Designing a minibinder against bacterial ribosomal protein uS5

The target is uS5, a protein of the small subunit of the bacterial ribosome. The site spans its N-terminal strand, an adjoining loop and strand, and parts of nearby helices.

Target sequence: MEKIIAVNRVSKTVKGGRHFGFSVLVCVGDQKGRVGIALGKAKAVPDAVRKGLEKAKKGLITVPMYKGTIPHPYLGKFGASSVMLRPAAPGTGVIAGGAVRAIFEALGVKDILSKRIGSNNPVNVAKATLDALKRLRGVAGVAKARGLTPAQVIYG

The starting binder has 81 residues and three helices: DEEERILDEIEDKFLKKINEKIEEANDNGSTEDAVKTLDKIEQEFEKEFEDFFKELKSKGFSKKKVKEMIKQLKKYFKSYQ

A model of the two together, with the target as the first chain:
């Protein structure tokens, strides 16, 4: 699954020209627990998308998941943006806006709660989301460290 | 100069509209991939360019200059083939 998150101009100061091109943030995922984001840069938007997708495929992360959700809450941060992620019960669905939803759908998570805090800049929001996803720990490890069952870690 | 500043503002408005369409597609939970999203945006360009044509004319640009600006905007979405 491949999605566009945002399109931005790259520098507008060029002698005789208006800007150098575009920077496009994209996400890619296997819908089976792996996801990546990357920026692609080119003079045309379609070319920037293709470059970004190639880079994102090379930088996939594996996200620990349990029965369609994440193992524990985590607050991701990037720049002025924060994204709080929380596990959710089966049937909740994906509660997320724009950039965050694109990442979750590419990841293949089925049930999750999210809340954006601070700047809604989609590049920073996407990077904050990935920051949280990278720092999630597997359910078994957390359960052992805390003396809890897997269900108590996620729901309890 | 003033003309370049106006062109920058119009290009920023154009990109803002593109990002709004991307955000809408993502908010709707669409399974459409990046290529389909971009193709839909490109198909809608003609209507958006009509609105920009009217705006640029209201700012005092000639018909010839407005057509040149629109052609440059369209170029940003052409890939190399």
């Amino acid at each position: 699954m491949e999605k566009i998150i945002a399109v931005n101009r790259v520098s507008k100061t060029v002698k005789g020209g208006r800007h150098f091109g575009f920077s496009v943030l994209v996400c890619v995922g296997d819908q089976k627990g792996r996801v990546g984001i990357a920026l692609g840069k080119a003079k045309a938007v379609p070319d920037a998308v293709r470059k970004g997708l190639e880079k994102a495929k090379k930088g996939l992360i594996t996200v620990p998941m349990y029965k369609g959700t994440i193992p524990h809450p985590y607050l991701g941060k990037f720049g002025a943006s924060s994204v709080m992620l929380r596990p959710a019960a089966p049937g909740t669905g994906v509660i997320a806006g724009g950039a965050v939803r694109a990442i979750f759908e590419a990841l293949g998570v089925k049930d999750i709660l999210s809340k954006r805090i601070g700047s809604n800049n989609p590049v920073n929001v996407a990077k904050a989301t990935l920051d949280a996803l990278k720092r999630l720990r597997g359910v078994a490890g957390v359960a052992k460290a805390r003396g809890l069952t897997p269900a108590q870690v996620i729901y309890g | 100069d003033e003309e370049e500043r106006i062109l920058d503002e119009i290009e920023d408005k154009f990109l803002k509209k593109i990002n709004e369409k991307i955000e809408e597609a993502n908010d709707n939970g669409s399974t459409e991939d990046a290529v389909k999203t971009l193709d839909k945006i490109e198909q809608e360009f003609e209507k958006e360019f009509e609105d920009f044509f009217k705006e640029l004319k209201s700012k005092g640009f000639s018909k010839k200059k407005v057509k040149e600006m629109i052609k440059q905007l369209k170029k940003y979405f052409k890939s190399y083939q």

All structures here are computed, and each outcome reflects a prediction about the interface, not a measured affinity. Each trial is compared with the working design, the best so far. Swapped residues always belong to the binder.

The first trial puts glutamate in place of Ser30, a loop residue whose backbone hydrogen-bonds to the target's Lys3. Predicted affinity holds steady, and the swap is not kept. The bond survives, as expected for one made by the backbone.

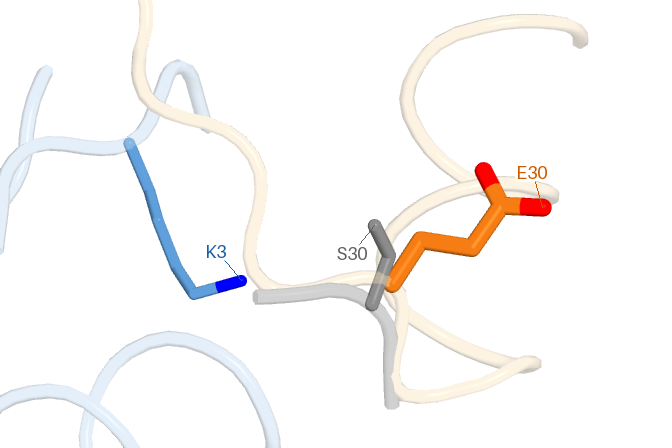
Glutamate in place of Ser30 near the target's Lys3, with the old side chain gray, the new one orange and target residues blue. These views use one predicted model apiece and draw its polar contacts as dashes; the text counts only contacts that most of the models share.

Next comes alanine in place of Tyr76, which lies in helix 3 against the target's His19 and Phe22 and forms a backbone hydrogen bond with its Val45. Predicted affinity increases, and this becomes the working design. Alanine loses His19 but keeps the other contacts, while the binder's Phe77 reaches Phe22 and its Leu15 reaches the target's Val7. Removing the bulky ring may let the helices settle closer.

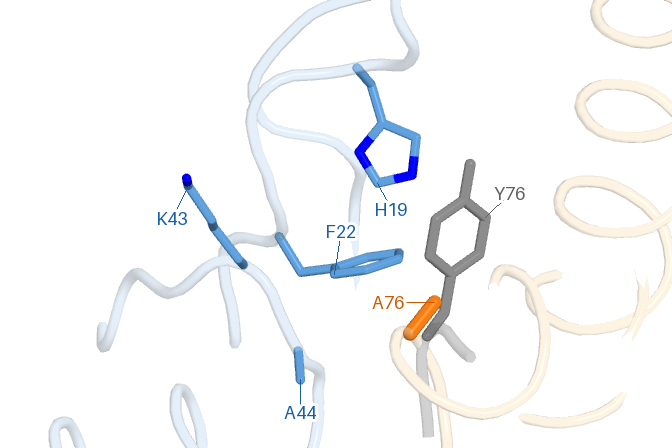
Alanine in place of Tyr76, with the target's His19, Phe22, Lys43 and Ala44.

The third trial puts isoleucine in place of Asn26, in helix 1. The asparagine hydrogen-bonds to the backbone of the target's Ile4 and touches its Gly98 and Ala102. Predicted affinity decreases, so asparagine stays. Isoleucine adds contact with the target's Arg101 but cannot make the hydrogen bond, a trade that appears unfavorable in this design.

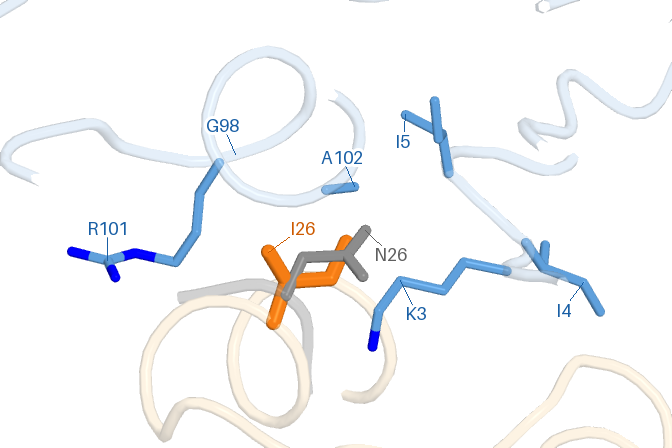
Isoleucine in place of Asn26, with the target's Ile4, Gly98, Arg101 and Ala102.

Aspartate is then tried in place of Ala76, which sits against the target's Phe22 and Val45. Predicted affinity decreases sharply, and the swap is dropped. The binder can no longer be placed reliably, so its contacts are unknown. Burying a charge beside these nonpolar residues is plausibly costly.

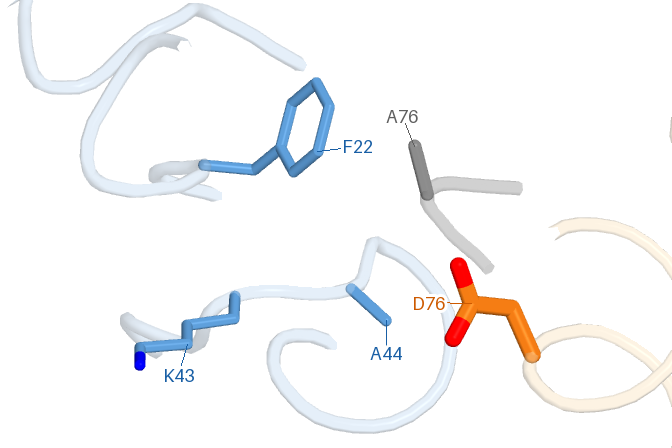
Aspartate in place of Ala76, overlaid on the earlier design's pose, with the target's Phe22, Lys43 and Ala44.

In helix 2, valine goes in place of Leu38, which touches the target's Pro46. Predicted affinity decreases, and leucine is retained. Valine keeps Pro46 and adds the target's Val49, so the contacts do not explain the loss. Its lower helix propensity may contribute.

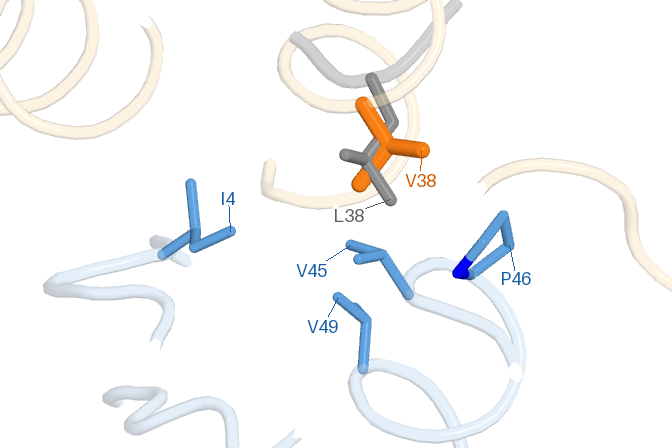
Valine in place of Leu38, with the target's Ile4, Val45, Pro46 and Val49.

The sixth trial puts methionine in place of Glu11, a helix 1 residue that forms a salt bridge with the target's Arg18 and a hydrogen bond with its His19. Predicted affinity increases, giving a new working design. Methionine instead lies against the target's Arg9, Phe20 and Phe22, and the binder's Leu73 also reaches Phe20. A flexible nonpolar chain seems to suit this aromatic patch better than a charge.

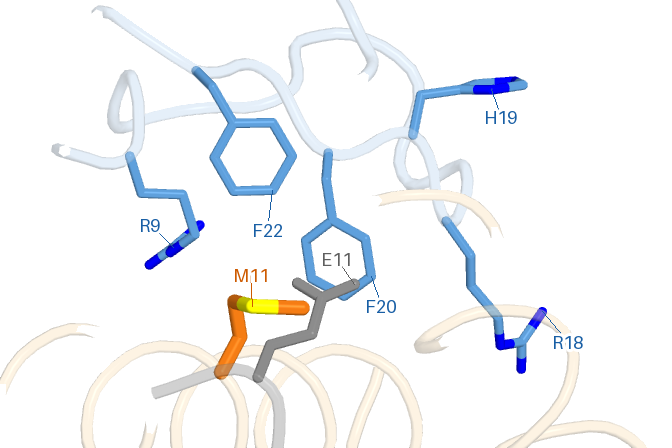
Methionine in place of Glu11, with the target's Arg9, Arg18, His19, Phe20 and Phe22.

Further along helix 1, glutamate is tried in place of Asn19, which hydrogen-bonds to the backbone of the target's Val7. Predicted affinity decreases steeply, and the swap is rejected. Glutamate only grazes Val7, and the bond is gone. An amide can both donate and accept hydrogen bonds at a strand edge, whereas the longer carboxylate only accepts, which probably makes it a poor partner.

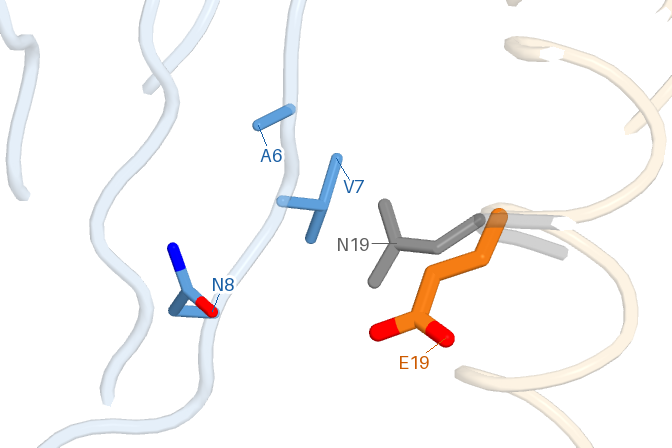
Glutamate in place of Asn19, with the target's Ala6, Val7 and Asn8.

The eighth trial puts tryptophan in place of Asp1, which has no lasting contact with the target. Predicted affinity decreases, so aspartate remains. Tryptophan finds no partner either, leaving the result unexplained by contacts.

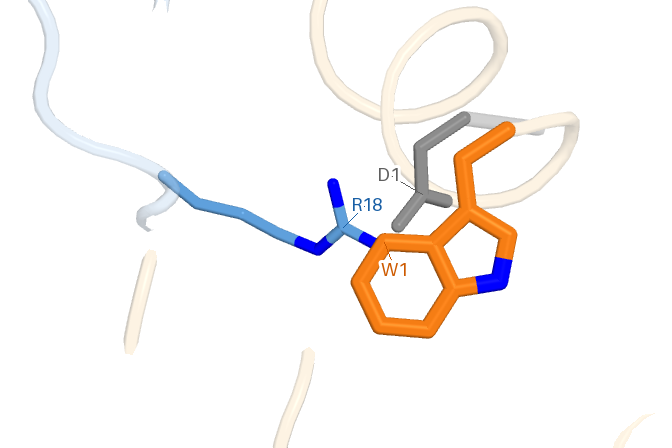
Tryptophan in place of Asp1, with the target's Arg18.

The ninth trial combines alanine in place of Asp8 with isoleucine in place of Asn26, both in helix 1. Asp8 forms a salt bridge with the target's Arg9, while Asn26 now touches its Gly98 and Ala102 without the earlier hydrogen bond. Predicted affinity increases, and both swaps enter the working design. Ala8 still touches Arg9, Ile26 meets the target's Arg101 and Ala102, and the binder's Leu7 reaches the target's Phe20. Isoleucine may cost less with no hydrogen bond left to lose, but neither swap can be credited alone.

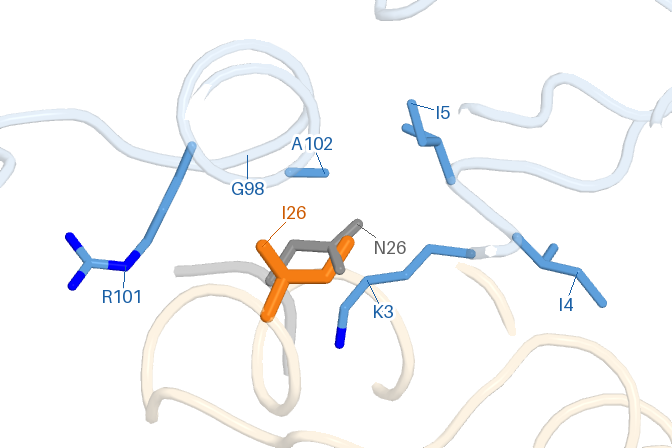
Isoleucine in place of Asn26, with the target's Ile4, Gly98, Arg101 and Ala102.

Leucine is next tried in place of Val35, a helix 2 residue with no regular target contact. Predicted affinity decreases greatly, and valine stays. Leucine reaches the target's Val49 and Arg50, but binder contacts with its Lys3, Ala6 and Arg9 are lost. The extra bulk may push the binder out of position.

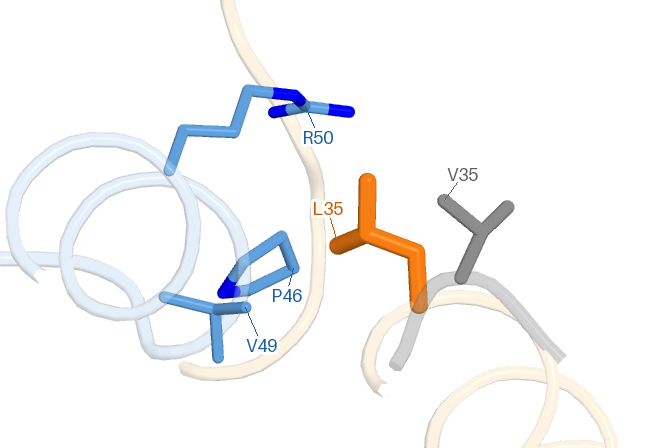
Leucine in place of Val35, with the target's Pro46, Val49 and Arg50.

The eleventh trial puts lysine in place of Ala34. This helix 2 residue makes a backbone hydrogen bond with the target's Glu2 and nestles against its Lys3, Ile4 and Leu53. Predicted affinity decreases, and the swap is discarded. Lysine gains a salt bridge with Glu2, but both it and the binder's Glu32 lose Lys3. The space probably suits a smaller residue.

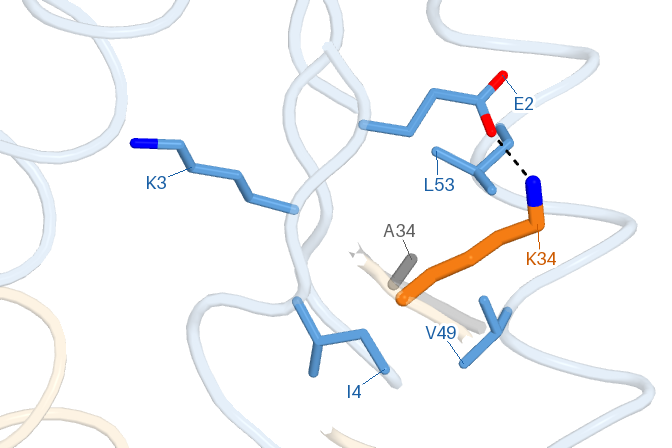
Lysine in place of Ala34, with the target's Glu2, Lys3, Ile4, Val49 and Leu53.

Asparagine then goes in place of Asp27, in helix 1, which hydrogen-bonds to the backbone of the target's Gly98. Predicted affinity is essentially unchanged, and aspartate stays. Asparagine makes the same bond, suggesting that the charge is dispensable.

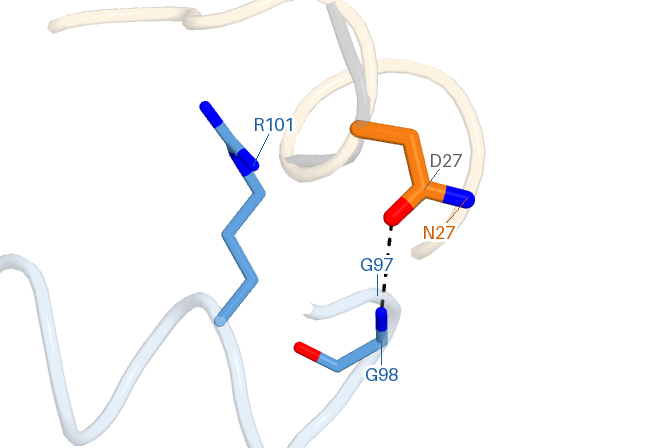
Asparagine in place of Asp27, with the target's Gly97, Gly98 and Arg101.

Early in helix 1, valine is tried in place of Glu4, which only brushes the target's Gly17 and Arg18. Predicted affinity stays about level, so the swap is set aside. Valine rests against Arg18, but the binder's Met11 and Leu73 lose the target's Phe20, perhaps cancelling any gain.

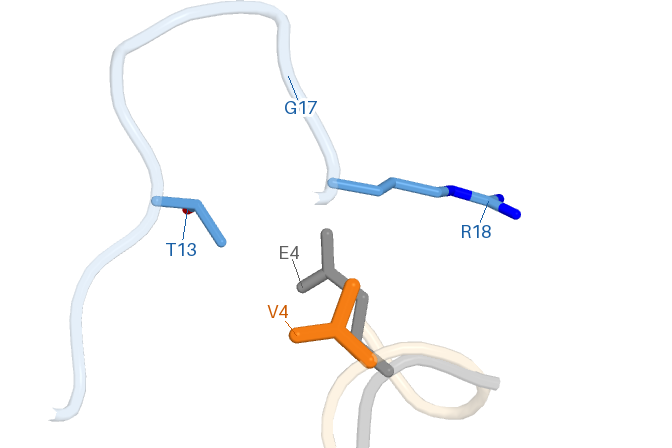
Valine in place of Glu4, with the target's Thr13, Gly17 and Arg18.

The fourteenth trial pairs glutamine in place of Met11 with asparagine in place of Ile26. Met11 touches the target's Arg9, Phe20 and Phe22, and Ile26 its Arg101 and Ala102. Predicted affinity decreases markedly, and neither swap is kept. Asn26 regains its bond to the target's Ile4, but Gln11 loses both phenylalanines. That fits a need for nonpolar contact at position 11, though the two effects cannot be separated.

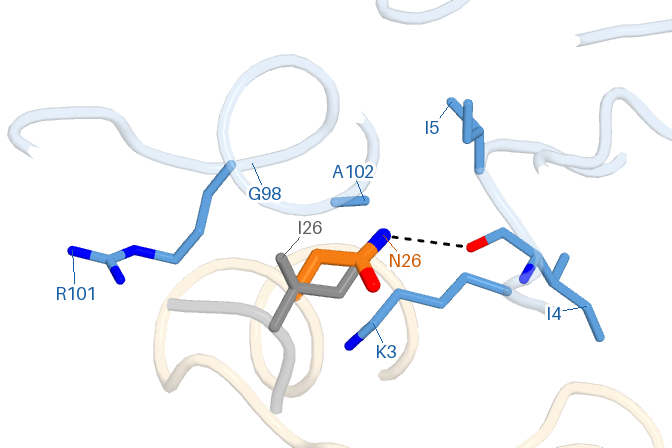
Asparagine in place of Ile26, with the target's Ile4, Gly98, Arg101 and Ala102.

In helix 2, valine goes in place of Ile41, which makes only glancing contact with the target's Val7. Predicted affinity hardly moves, and isoleucine remains. Valine loses that contact, which apparently contributes little.

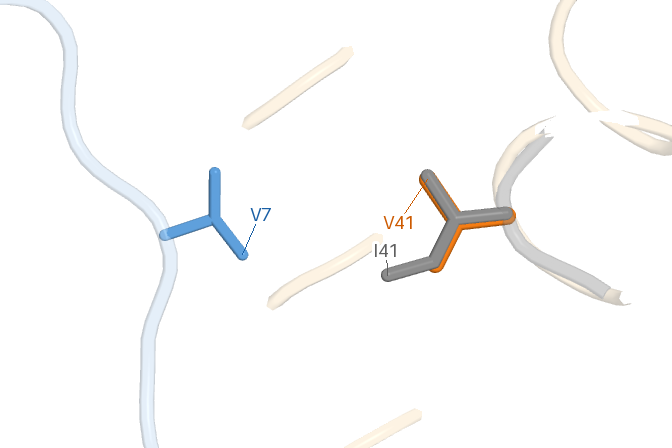
Valine in place of Ile41, with the target's Val7.

The sixteenth trial puts asparagine in place of Glu32 and alanine in place of Leu73. The backbone of Glu32, in a loop, hydrogen-bonds to the target's Lys3, while Leu73, in helix 3, leans on its Phe20. Predicted affinity decreases substantially, and both swaps are dropped. Neither new residue holds a target contact, and the binder's Ser30 and Ala34 also lose Lys3. Either swap, or both, could be responsible.

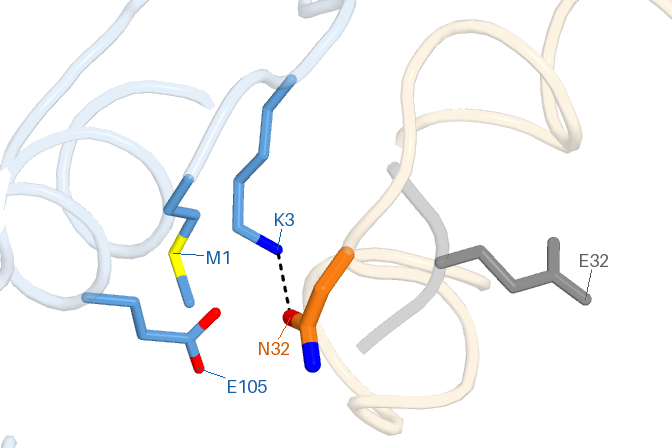
Asparagine in place of Glu32, with the target's Met1, Lys3 and Glu105.

Another trial combines leucine in place of Val35 with alanine in place of Lys78. Val35 lacks a steady partner, and Lys78, in a loop, skims the target's Ala44 and Asp47. Predicted affinity decreases sharply, so the working design stands. Leu35 meets the target's Pro46, Val49 and Arg50, while the binder's Ala8 and Met11 lose its Arg9. Ala78 remains marginal. Since leucine alone caused a large drop, it is the likelier cause.

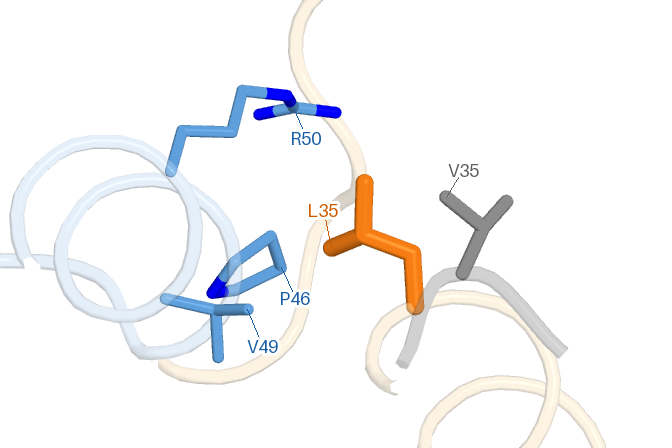
Leucine in place of Val35, with the target's Pro46, Val49 and Arg50.

The best design overall comes from the ninth trial and carries Ala8, Met11, Ile26 and Ala76. Its interface is modelled with confidence, and its predicted affinity is far above that of the start.

Final sequence: DEEERILAEIMDKFLKKINEKIEEAIDNGSTEDAVKTLDKIEQEFEKEFEDFFKELKSKGFSKKKVKEMIKQLKKAFKSYQ

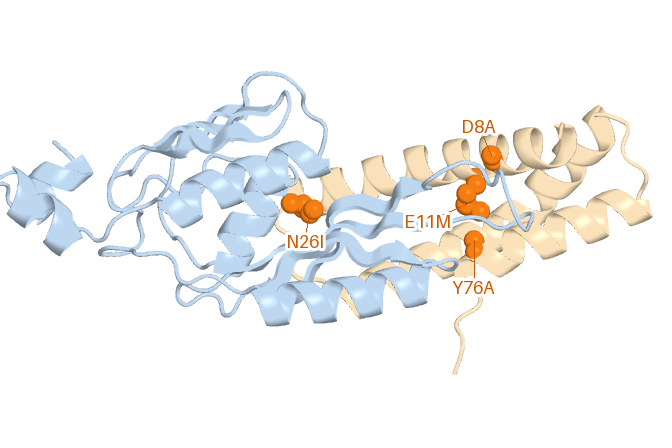
The final complex, with the target pale blue, the binder pale orange and the changed side chains as orange spheres.

Against this target, the predictions favor nonpolar cover for its Phe20 and Phe22, with methionine at binder position 11, supported by Leu7, Leu15 and Leu73, and a small, uncharged residue at 76. They favor asparagine at 19 for the backbone of the target's Val7, alanine at 34 beside its N-terminal strand, and leucine at 38 against its Pro46. Aspartate or asparagine serves at 27, while isoleucine at 26 is favored only in a design that also carries Ala8 and Met11. Positions 4, 30 and 41 tolerate the swaps tried. The predictions argue against negative charge at 19 or 76 and added bulk at 34 or 35, even when the larger side chain brings new contacts.